The target is a ricin-type beta-trefoil lectin protein from Pseudomonadota.

Target sequence: MEFVAGKKYKIVNRDSKRVLADSGGKLIVYDGPDQPDQYWFVLDFGAQGYRLMNAVHLGAVIADSGGNPIAYQGPDQPDQYWNIYLDGDGYILRCRPSGDALADVNGLRVSPASGGVQSNQHWLFV

Starting nanobody, numbered sequentially along the chain: QVQLQESGGGLVQAGGSLRLSCAASGSSISDYLVGWYRQAPGKQREFVAISYEERTGYAGSVKGRFTISRDNAKNTVYLQMNSLEPEDTAVYYCNVRTEEDQYWGQGTQVTVSA

Modelled complex:
């Protein structure tokens, strides 16, 4: 599925059903009521990959800080770019420098997927 | 369909200012995500500034020096660039993201001399 350029998406873990949110500058997974900080623009940079920008905290993007996913507002850097592709009915988000994938493992992690993706590394864009 | 045309680039000394304009045609951009991006030689395109509804966001390297604004009546987006540094030298691109597609301008060159 191609992402709609101007659409805001909720990014939902397929296993946990928790939603990515930028809660006051902290990137979390959340299972409570719908809130504006749970929406993200999927920004297509072609060969560079995608950036995921919070729709309320403009400028904040999902970044992989050494295996720790964060909502980052700072200089543009490679760990803010993701390869996003379908694997079955869920999307895998691999950070460009590491190739590691965003997961919900009782909390957010960017974890290895070189031996194959795990179920908790699948996300739905709604 | 949206067509974008940037203008206002040029050569400026460090510490100077420029104002970039991005005139949109074909459709109103008032409800959409609009932004400015830049690409220096040998580097990847990078985020500069973004505007959505009443909110704005900036890359850390330009915050406090650059200001994105809109004139919805003119269907135009602006980037006011103050306290320019040689590291700001790049081709600057306007971008609009609608529910159908994204659109890029042709780019305008900004060159900041020491």
């Amino acid at each position: 599925m191609e992402f709609v350029a101007g659409k805001k998406y909720k990014i939902v873990n397929r296993d946990s059903k928790r939603v990515l949110a930028d809660s006051g500058g902290k990137l979390i997974v959340y299972d409570g009521p719908d809130q504006p900080d749970q929406y993200w623009f999927v920004l297509d940079f072609g060969a560079q990959g995608y950036r995921l920008m919070n729709a309320v905290h403009l400028g904040a993007v999902i970044a992989d800080s050494g295996g720790n996913p964060i909502a980052y507002q700072g200089p543009d850097q490679p760990d803010q770019y993701w390869n996003i592709y379908l694997d079955g009915d869920g999307y895998i988000l691999r950070c460009r420098p590491s190739g590691d994938a965003l997961a919900d493992v009782n909390g957010l992690r960017v974890s290895p997927a070189s031996g194959g993706v795990q179920s908790n590394q699948h996300w739905l864009f709604v | 369909q949206v067509q974008l045309q940037e203008s206002g680039g040029g050569l400026v000394q460090a510490g100077g200012s420029l104002r970039l304009s991005c005139a949109a045609s074909g459709s109103s951009i008032s409800d959409y995500l609009v932004g400015w991006y830049r690409q220096a030689p040998g580097k990847q395109r990078e985020f500069v500034a973004i505007s959505y509804e009443e909110r704005t966001g900036y890359a850390g390297s330009v915050k406090g020096r650059f200001t994105i604004s809109r004139d919805n009546a003119k269907n135009t987006v602006y980037l006011q660039m103050n306290s320019l540094e040689p590291e700001d030298t790049a081709v600057y691109y306007c971008n609009v993201r609608t529910e159908e597609d994204q659109y890029w301008g042709q780019g305008t060159q900004v060159t900041v001399s020491a």

Every structure and outcome here comes from computation, and none has been measured in an assay.

The first mutant pairs Y52N in CDR2 with Q102Y in CDR3. Of the two designs, the starting one is predicted to bind far better. Its Tyr52 rests against the target's Lys8, Phe41 and Leu58, and its Gln102 hydrogen-bonds to the backbone of target Asp44. With both replaced, the mutant finds no reliable binding position.

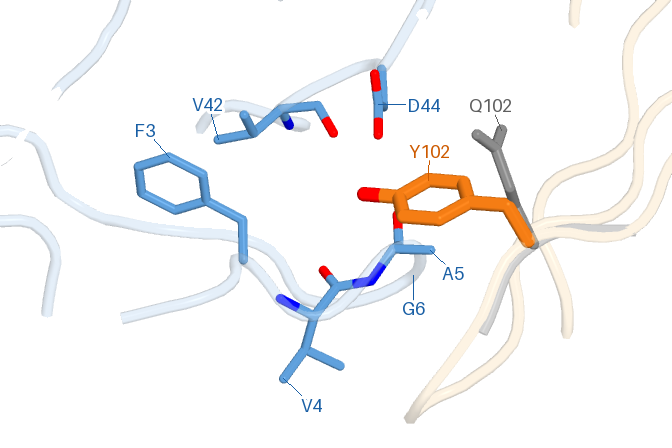
Q102Y near target Ala5 and Asp44, with the mutant laid onto the earlier pose (old side chain gray, new orange, target blue). The close-ups each come from a single predicted structure, whose polar contacts are dashed; the discussion ignores those that don't recur across predictions.

Next come T56Y and G57L in CDR2. The computed verdict is strongly destabilizing for binding. Both original residues only brush target Leu58, and the mutant cannot be placed with confidence. Leucine may crowd the glycine's spot or restrict its backbone.

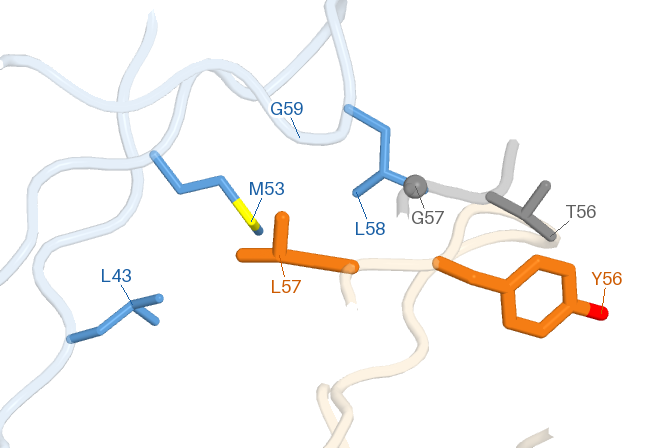
T56Y and G57L with target Met53, Leu58 and Gly59.

Two edits are made to CDR3, R97N and D101G, and predicted binding improves. Asn97 keeps the arginine's contact with target Ala5 but loses Leu43, position 101 still grazes Ala5, and binder Glu99 gains target Val4. Shedding two charges near these nonpolar residues may help. This becomes the running best.

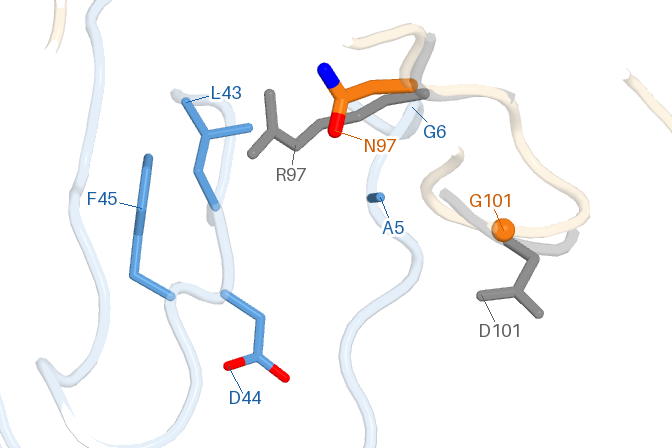
R97N and D101G with target Ala5 and Leu43.

Between the running best and a mutant with I50N in CDR2 and N97L in CDR3, the prediction has no real preference. Asn50 still meets target Met53 and Leu58. Leu97 trades Ala5 for the hydrophobic Phe41 and Leu43, while binder Glu99 loses Val4. Gains and losses may cancel, and neither edit is kept.

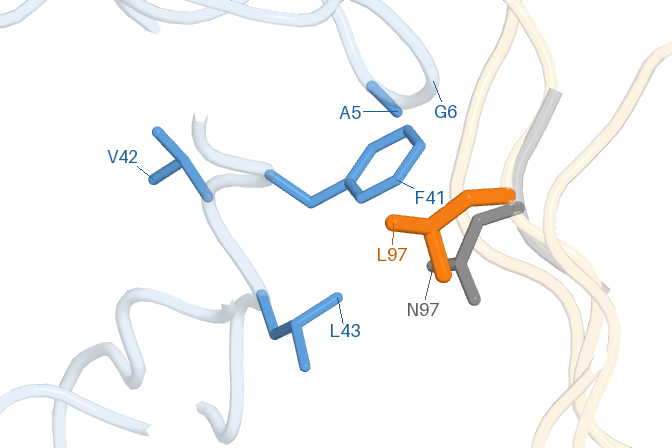
N97L with target Ala5, Phe41 and Leu43.

For Y32D in CDR1 with E54G in CDR2, the verdict is a large predicted gain in binding. Neither position touches the target steadily, before or after, so the effect is presumably indirect, perhaps through loop shape. Binder Tyr52 now hydrogen-bonds to target Lys8, Asn97 shifts from Ala5 to Gly6 and Leu43, and Arg55 leaves Val56. Both edits join the running best.

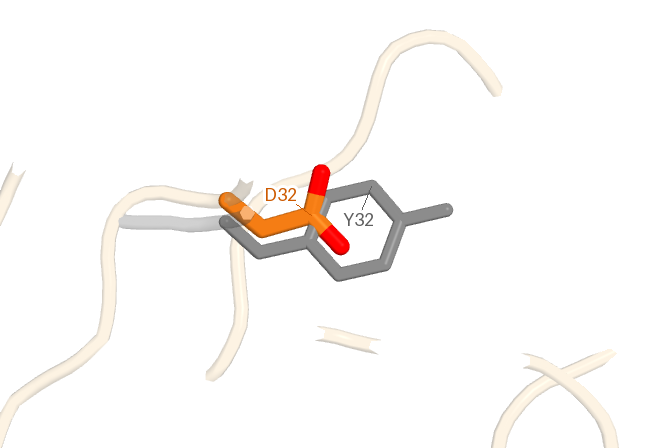
Y32D, with no target residue close enough to draw.

CDR2 then takes S51M and T56Y, and modelled binding is about unchanged. Both positions only skim target Leu58, whatever their size, though binder Leu33 picks up Met53 and Arg55 regains Val56. The running best stays. Tyrosine being tolerated at 56 here points to G57L as the likelier problem earlier.

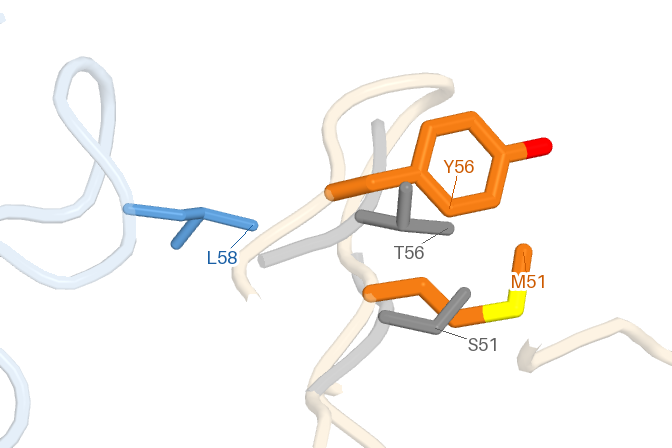
S51M and T56Y with target Leu58.

Set against a mutant carrying Y52F in CDR2 and E100T in CDR3, the running best is the better predicted binder. Phe52 keeps the contacts with target Phe41 and Leu58, but has no hydroxyl to bond with Lys8. Thr100 loses a faint touch on Val4. The missing hydrogen bond is the more plausible cost, though the pair cannot be separated.

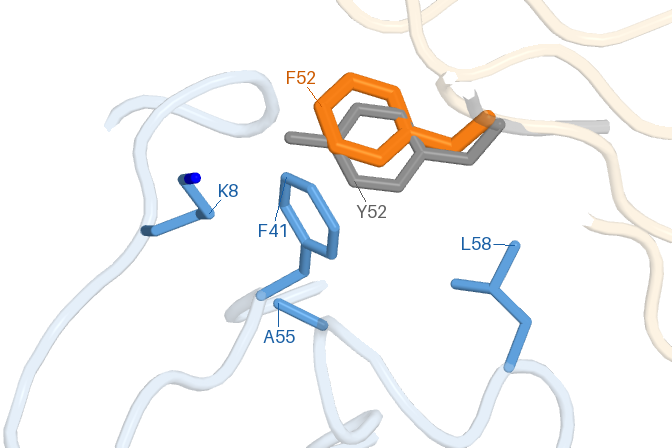
Y52F with target Lys8, Phe41 and Leu58.

L33I in CDR1 with Q102I in CDR3 is computed to weaken binding severely. In the running best, Leu33 lies against target Phe41 and Leu43, while Gln102 touches Ala5, Leu43 and Asp44 and hydrogen-bonds to the backbones of Ala5 and Asp44. The mutant has no dependable pose. Isoleucine branches close to the backbone and has no amide group, so it may suit either site poorly.

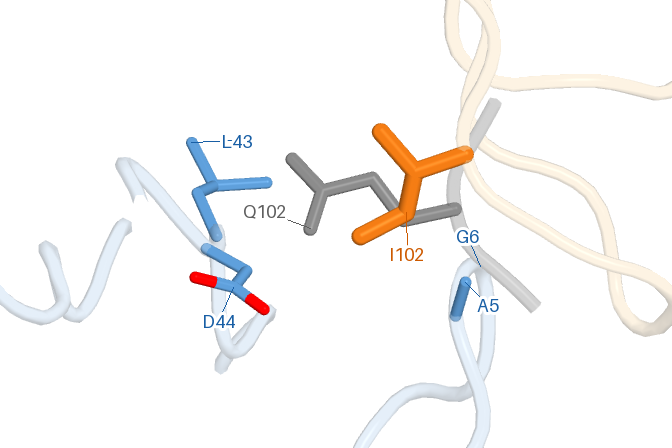
Q102I with target Ala5, Leu43 and Asp44.

With S51Y and Y52R in CDR2, predicted binding drops steeply. Tyr51 stays at the fringe of target Leu58. Arg52 keeps Phe41 but loses Leu58, and it replaces the hydrogen bond to Lys8 with a nearby positive charge, which probably repels the lysine.

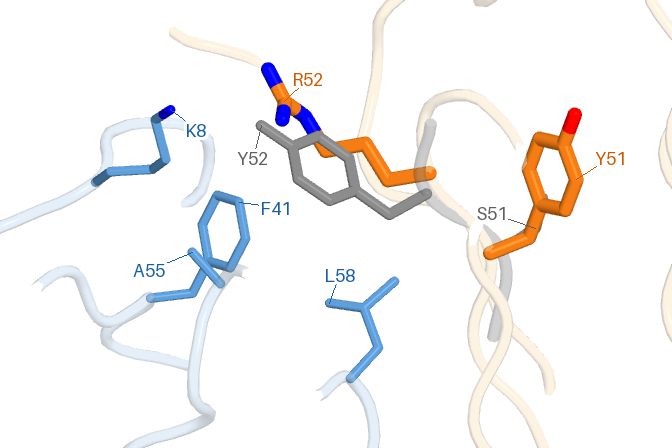
S51Y and Y52R with target Lys8, Phe41 and Leu58.

The next mutant has I50L in CDR2 and G101P in CDR3, and the running best is predicted to outbind it by far. Leu50 meets target Met53 and Leu58 just as isoleucine does. Pro101 loses the glycine's light touch on Val4 and Ala5, and binder Leu33 and Asn97 both lose Leu43. A rigid proline may be reshaping the loop.

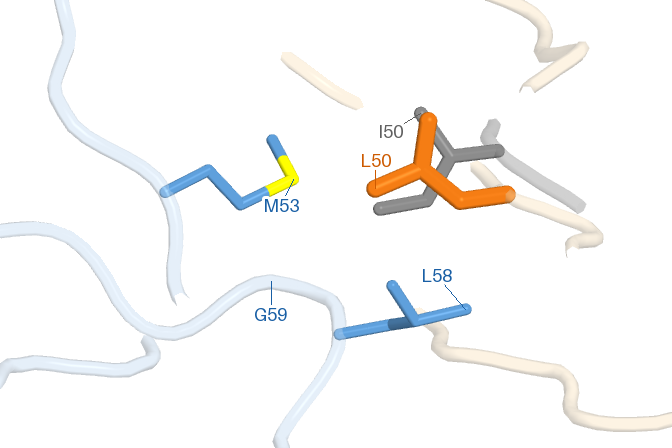
I50L with target Met53 and Leu58.

E99Y and G101I, both in CDR3, come out as strongly destabilizing in the predicted complex. Tyr99 still lies against target Lys7 but cannot make the glutamate's salt bridge, and Ile101 grazes only Ala5. The bond from binder Tyr52 to target Lys8 also disappears. Lost charge, added bulk or both could be responsible.

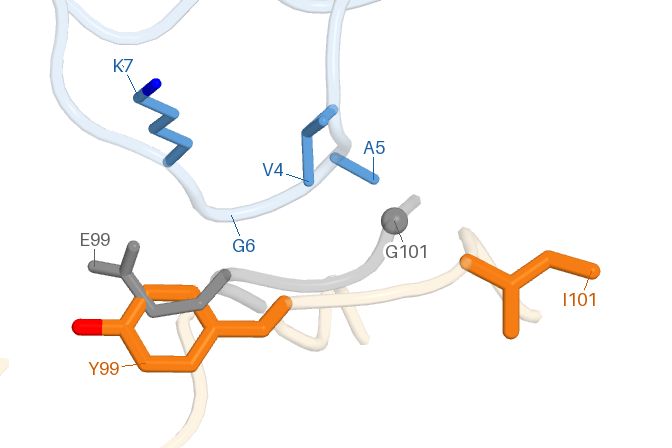
E99Y and G101I with target Val4, Ala5 and Lys7.

Y52N returns in CDR2, now with Q102K in CDR3, and expected binding declines sharply. The short Asn52 keeps only target Phe41. Lys102 forms a salt bridge with Asp44 but gives up both hydrogen bonds to the target's backbone and the Leu43 contact. Even with another new salt bridge, from binder Glu53 to target Lys8, charge pairing apparently cannot cover these losses.

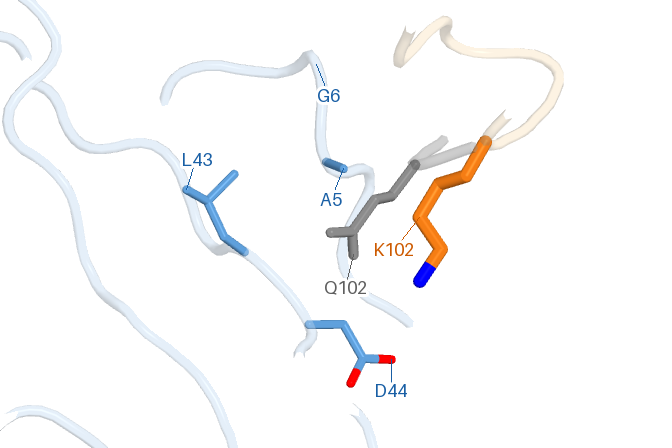
Q102K with target Ala5, Leu43 and Asp44.

Compared with a mutant bearing I50K in CDR2 and E99N in CDR3, the running best is far ahead in predicted binding. Lys50 still reaches target Met53 and Leu58, but brings a charge to a greasy patch, which is probably costly. Asn99 loses the salt bridge and most contact with Lys7. Framework Arg45 and Phe47 also lose their backbone hydrogen bonds to target Gln48 and Asp76.

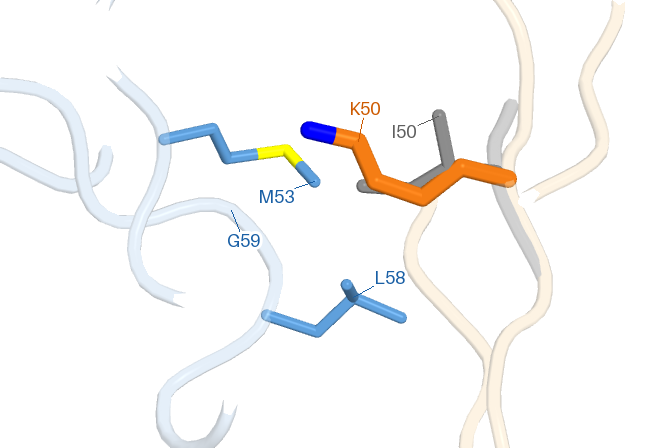
I50K with target Met53 and Leu58.

For N97K and G101N in CDR3, the modelled verdict is a heavy loss of binding. Lys97 holds target Leu43 but moves from Gly6 to Ala5, Asn101 makes no lasting contact, and the same two framework hydrogen bonds go. A long, positive side chain may suit position 97 poorly, or the loop may need its glycine.

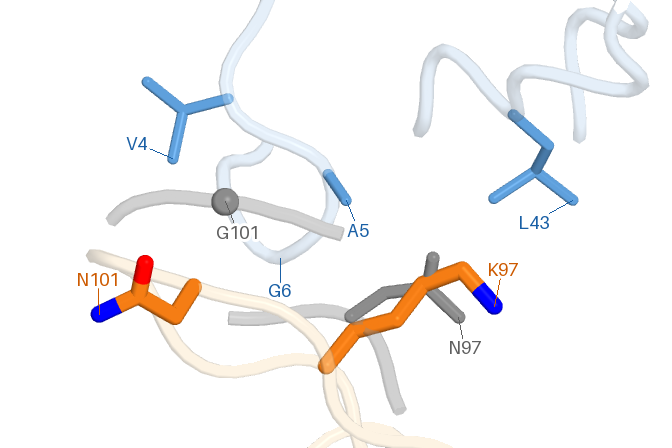
N97K and G101N with target Ala5, Gly6 and Leu43.

The binder next receives R55Y in CDR2 and E99D in CDR3, and predicted binding falls a long way. Tyr55 keeps target Leu58 but loses the arginine's hydrogen bond to the backbone of Ala55. The shorter Asp99 only brushes Lys7, and binder Leu33 and Asn97 come away from Leu43. This pair alone cannot show which edit matters.

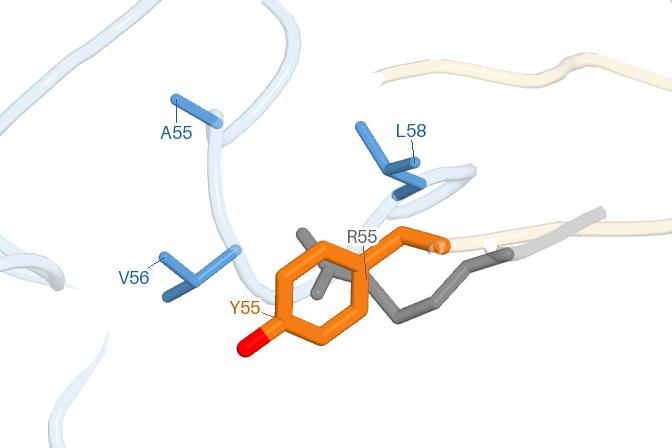
R55Y with target Ala55, Val56 and Leu58.

Weighed against L33I in CDR1 plus N97E in CDR3, the running best is predicted to bind far more strongly. The mutant has no trustworthy pose. Both original residues touch target Leu43, where a changed branching pattern or a negative charge could be unwelcome.

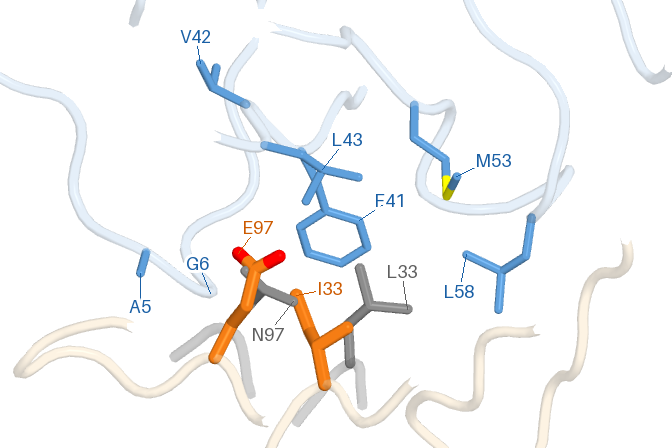
L33I and N97E with target Gly6, Phe41 and Leu43.

I50L in CDR2 combined with E99D in CDR3 is computed to strengthen binding. Leu50 keeps target Met53 and Leu58, and Asp99 sits against Lys7 without a salt bridge. Binder Leu33 gains Met53 and Arg55 gains Val56, while Phe47 loses its bond to Asp76. Snugger hydrophobic packing may explain the gain, and both edits are kept. Each appeared earlier in a much weaker mutant, which casts suspicion on their partners there, G101P and R55Y.

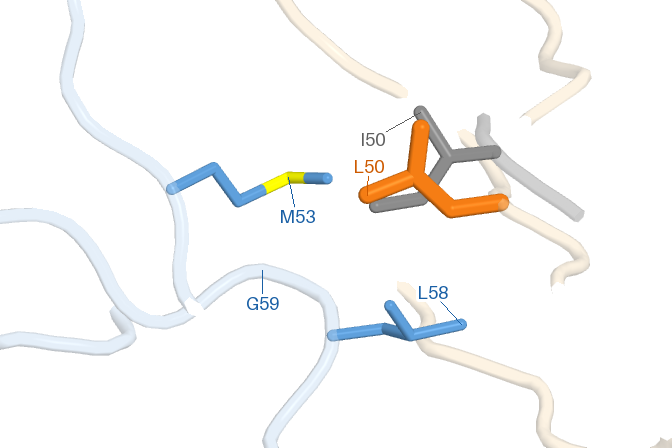
I50L with target Met53, Leu58 and Gly59.

That mutant is the best overall. It carries Y32D, I50L, E54G, R97N, E99D and D101G, has a confidently modelled interface, and is predicted to bind far better than the starting design.

Final sequence: QVQLQESGGGLVQAGGSLRLSCAASGSSISDDLVGWYRQAPGKQREFVALSYEGRTGYAGSVKGRFTISRDNAKNTVYLQMNSLEPEDTAVYYCNVNTDEGQYWGQGTQVTVSA

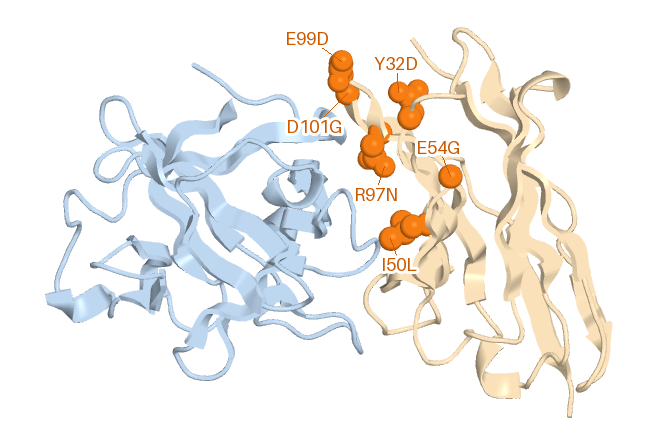
The final complex, with the target pale blue, the binder pale orange and the changed side chains as orange spheres.

The predictions favor a binder that covers the target's hydrophobic Phe41, Leu43, Met53 and Leu58 with Leu33, Leu50 and Tyr52, whose hydroxyl can also reach target Lys8. They favor keeping binder Arg55 beside target Val56 and Leu58, and Gln102 for its hydrogen bonds to the target's backbone. Binder position 97 does well with an uncharged side chain near target Leu43, and 99 with an acidic one beside Lys7, though the salt bridge is dispensable. From the framework, Tyr37 and Trp104 meet target Phe45, Gln44 meets Gln48, and Phe47 meets Gly59.

Residues with little or no contact count too: the predictions favor Asp32 together with Gly54, and glycine at 57 and 101. They disfavor mutants with isoleucine at 33, a positive charge at 50 or 52, or a charge of either sign at 97. Since every edit came with a partner, these single-position preferences remain inferences.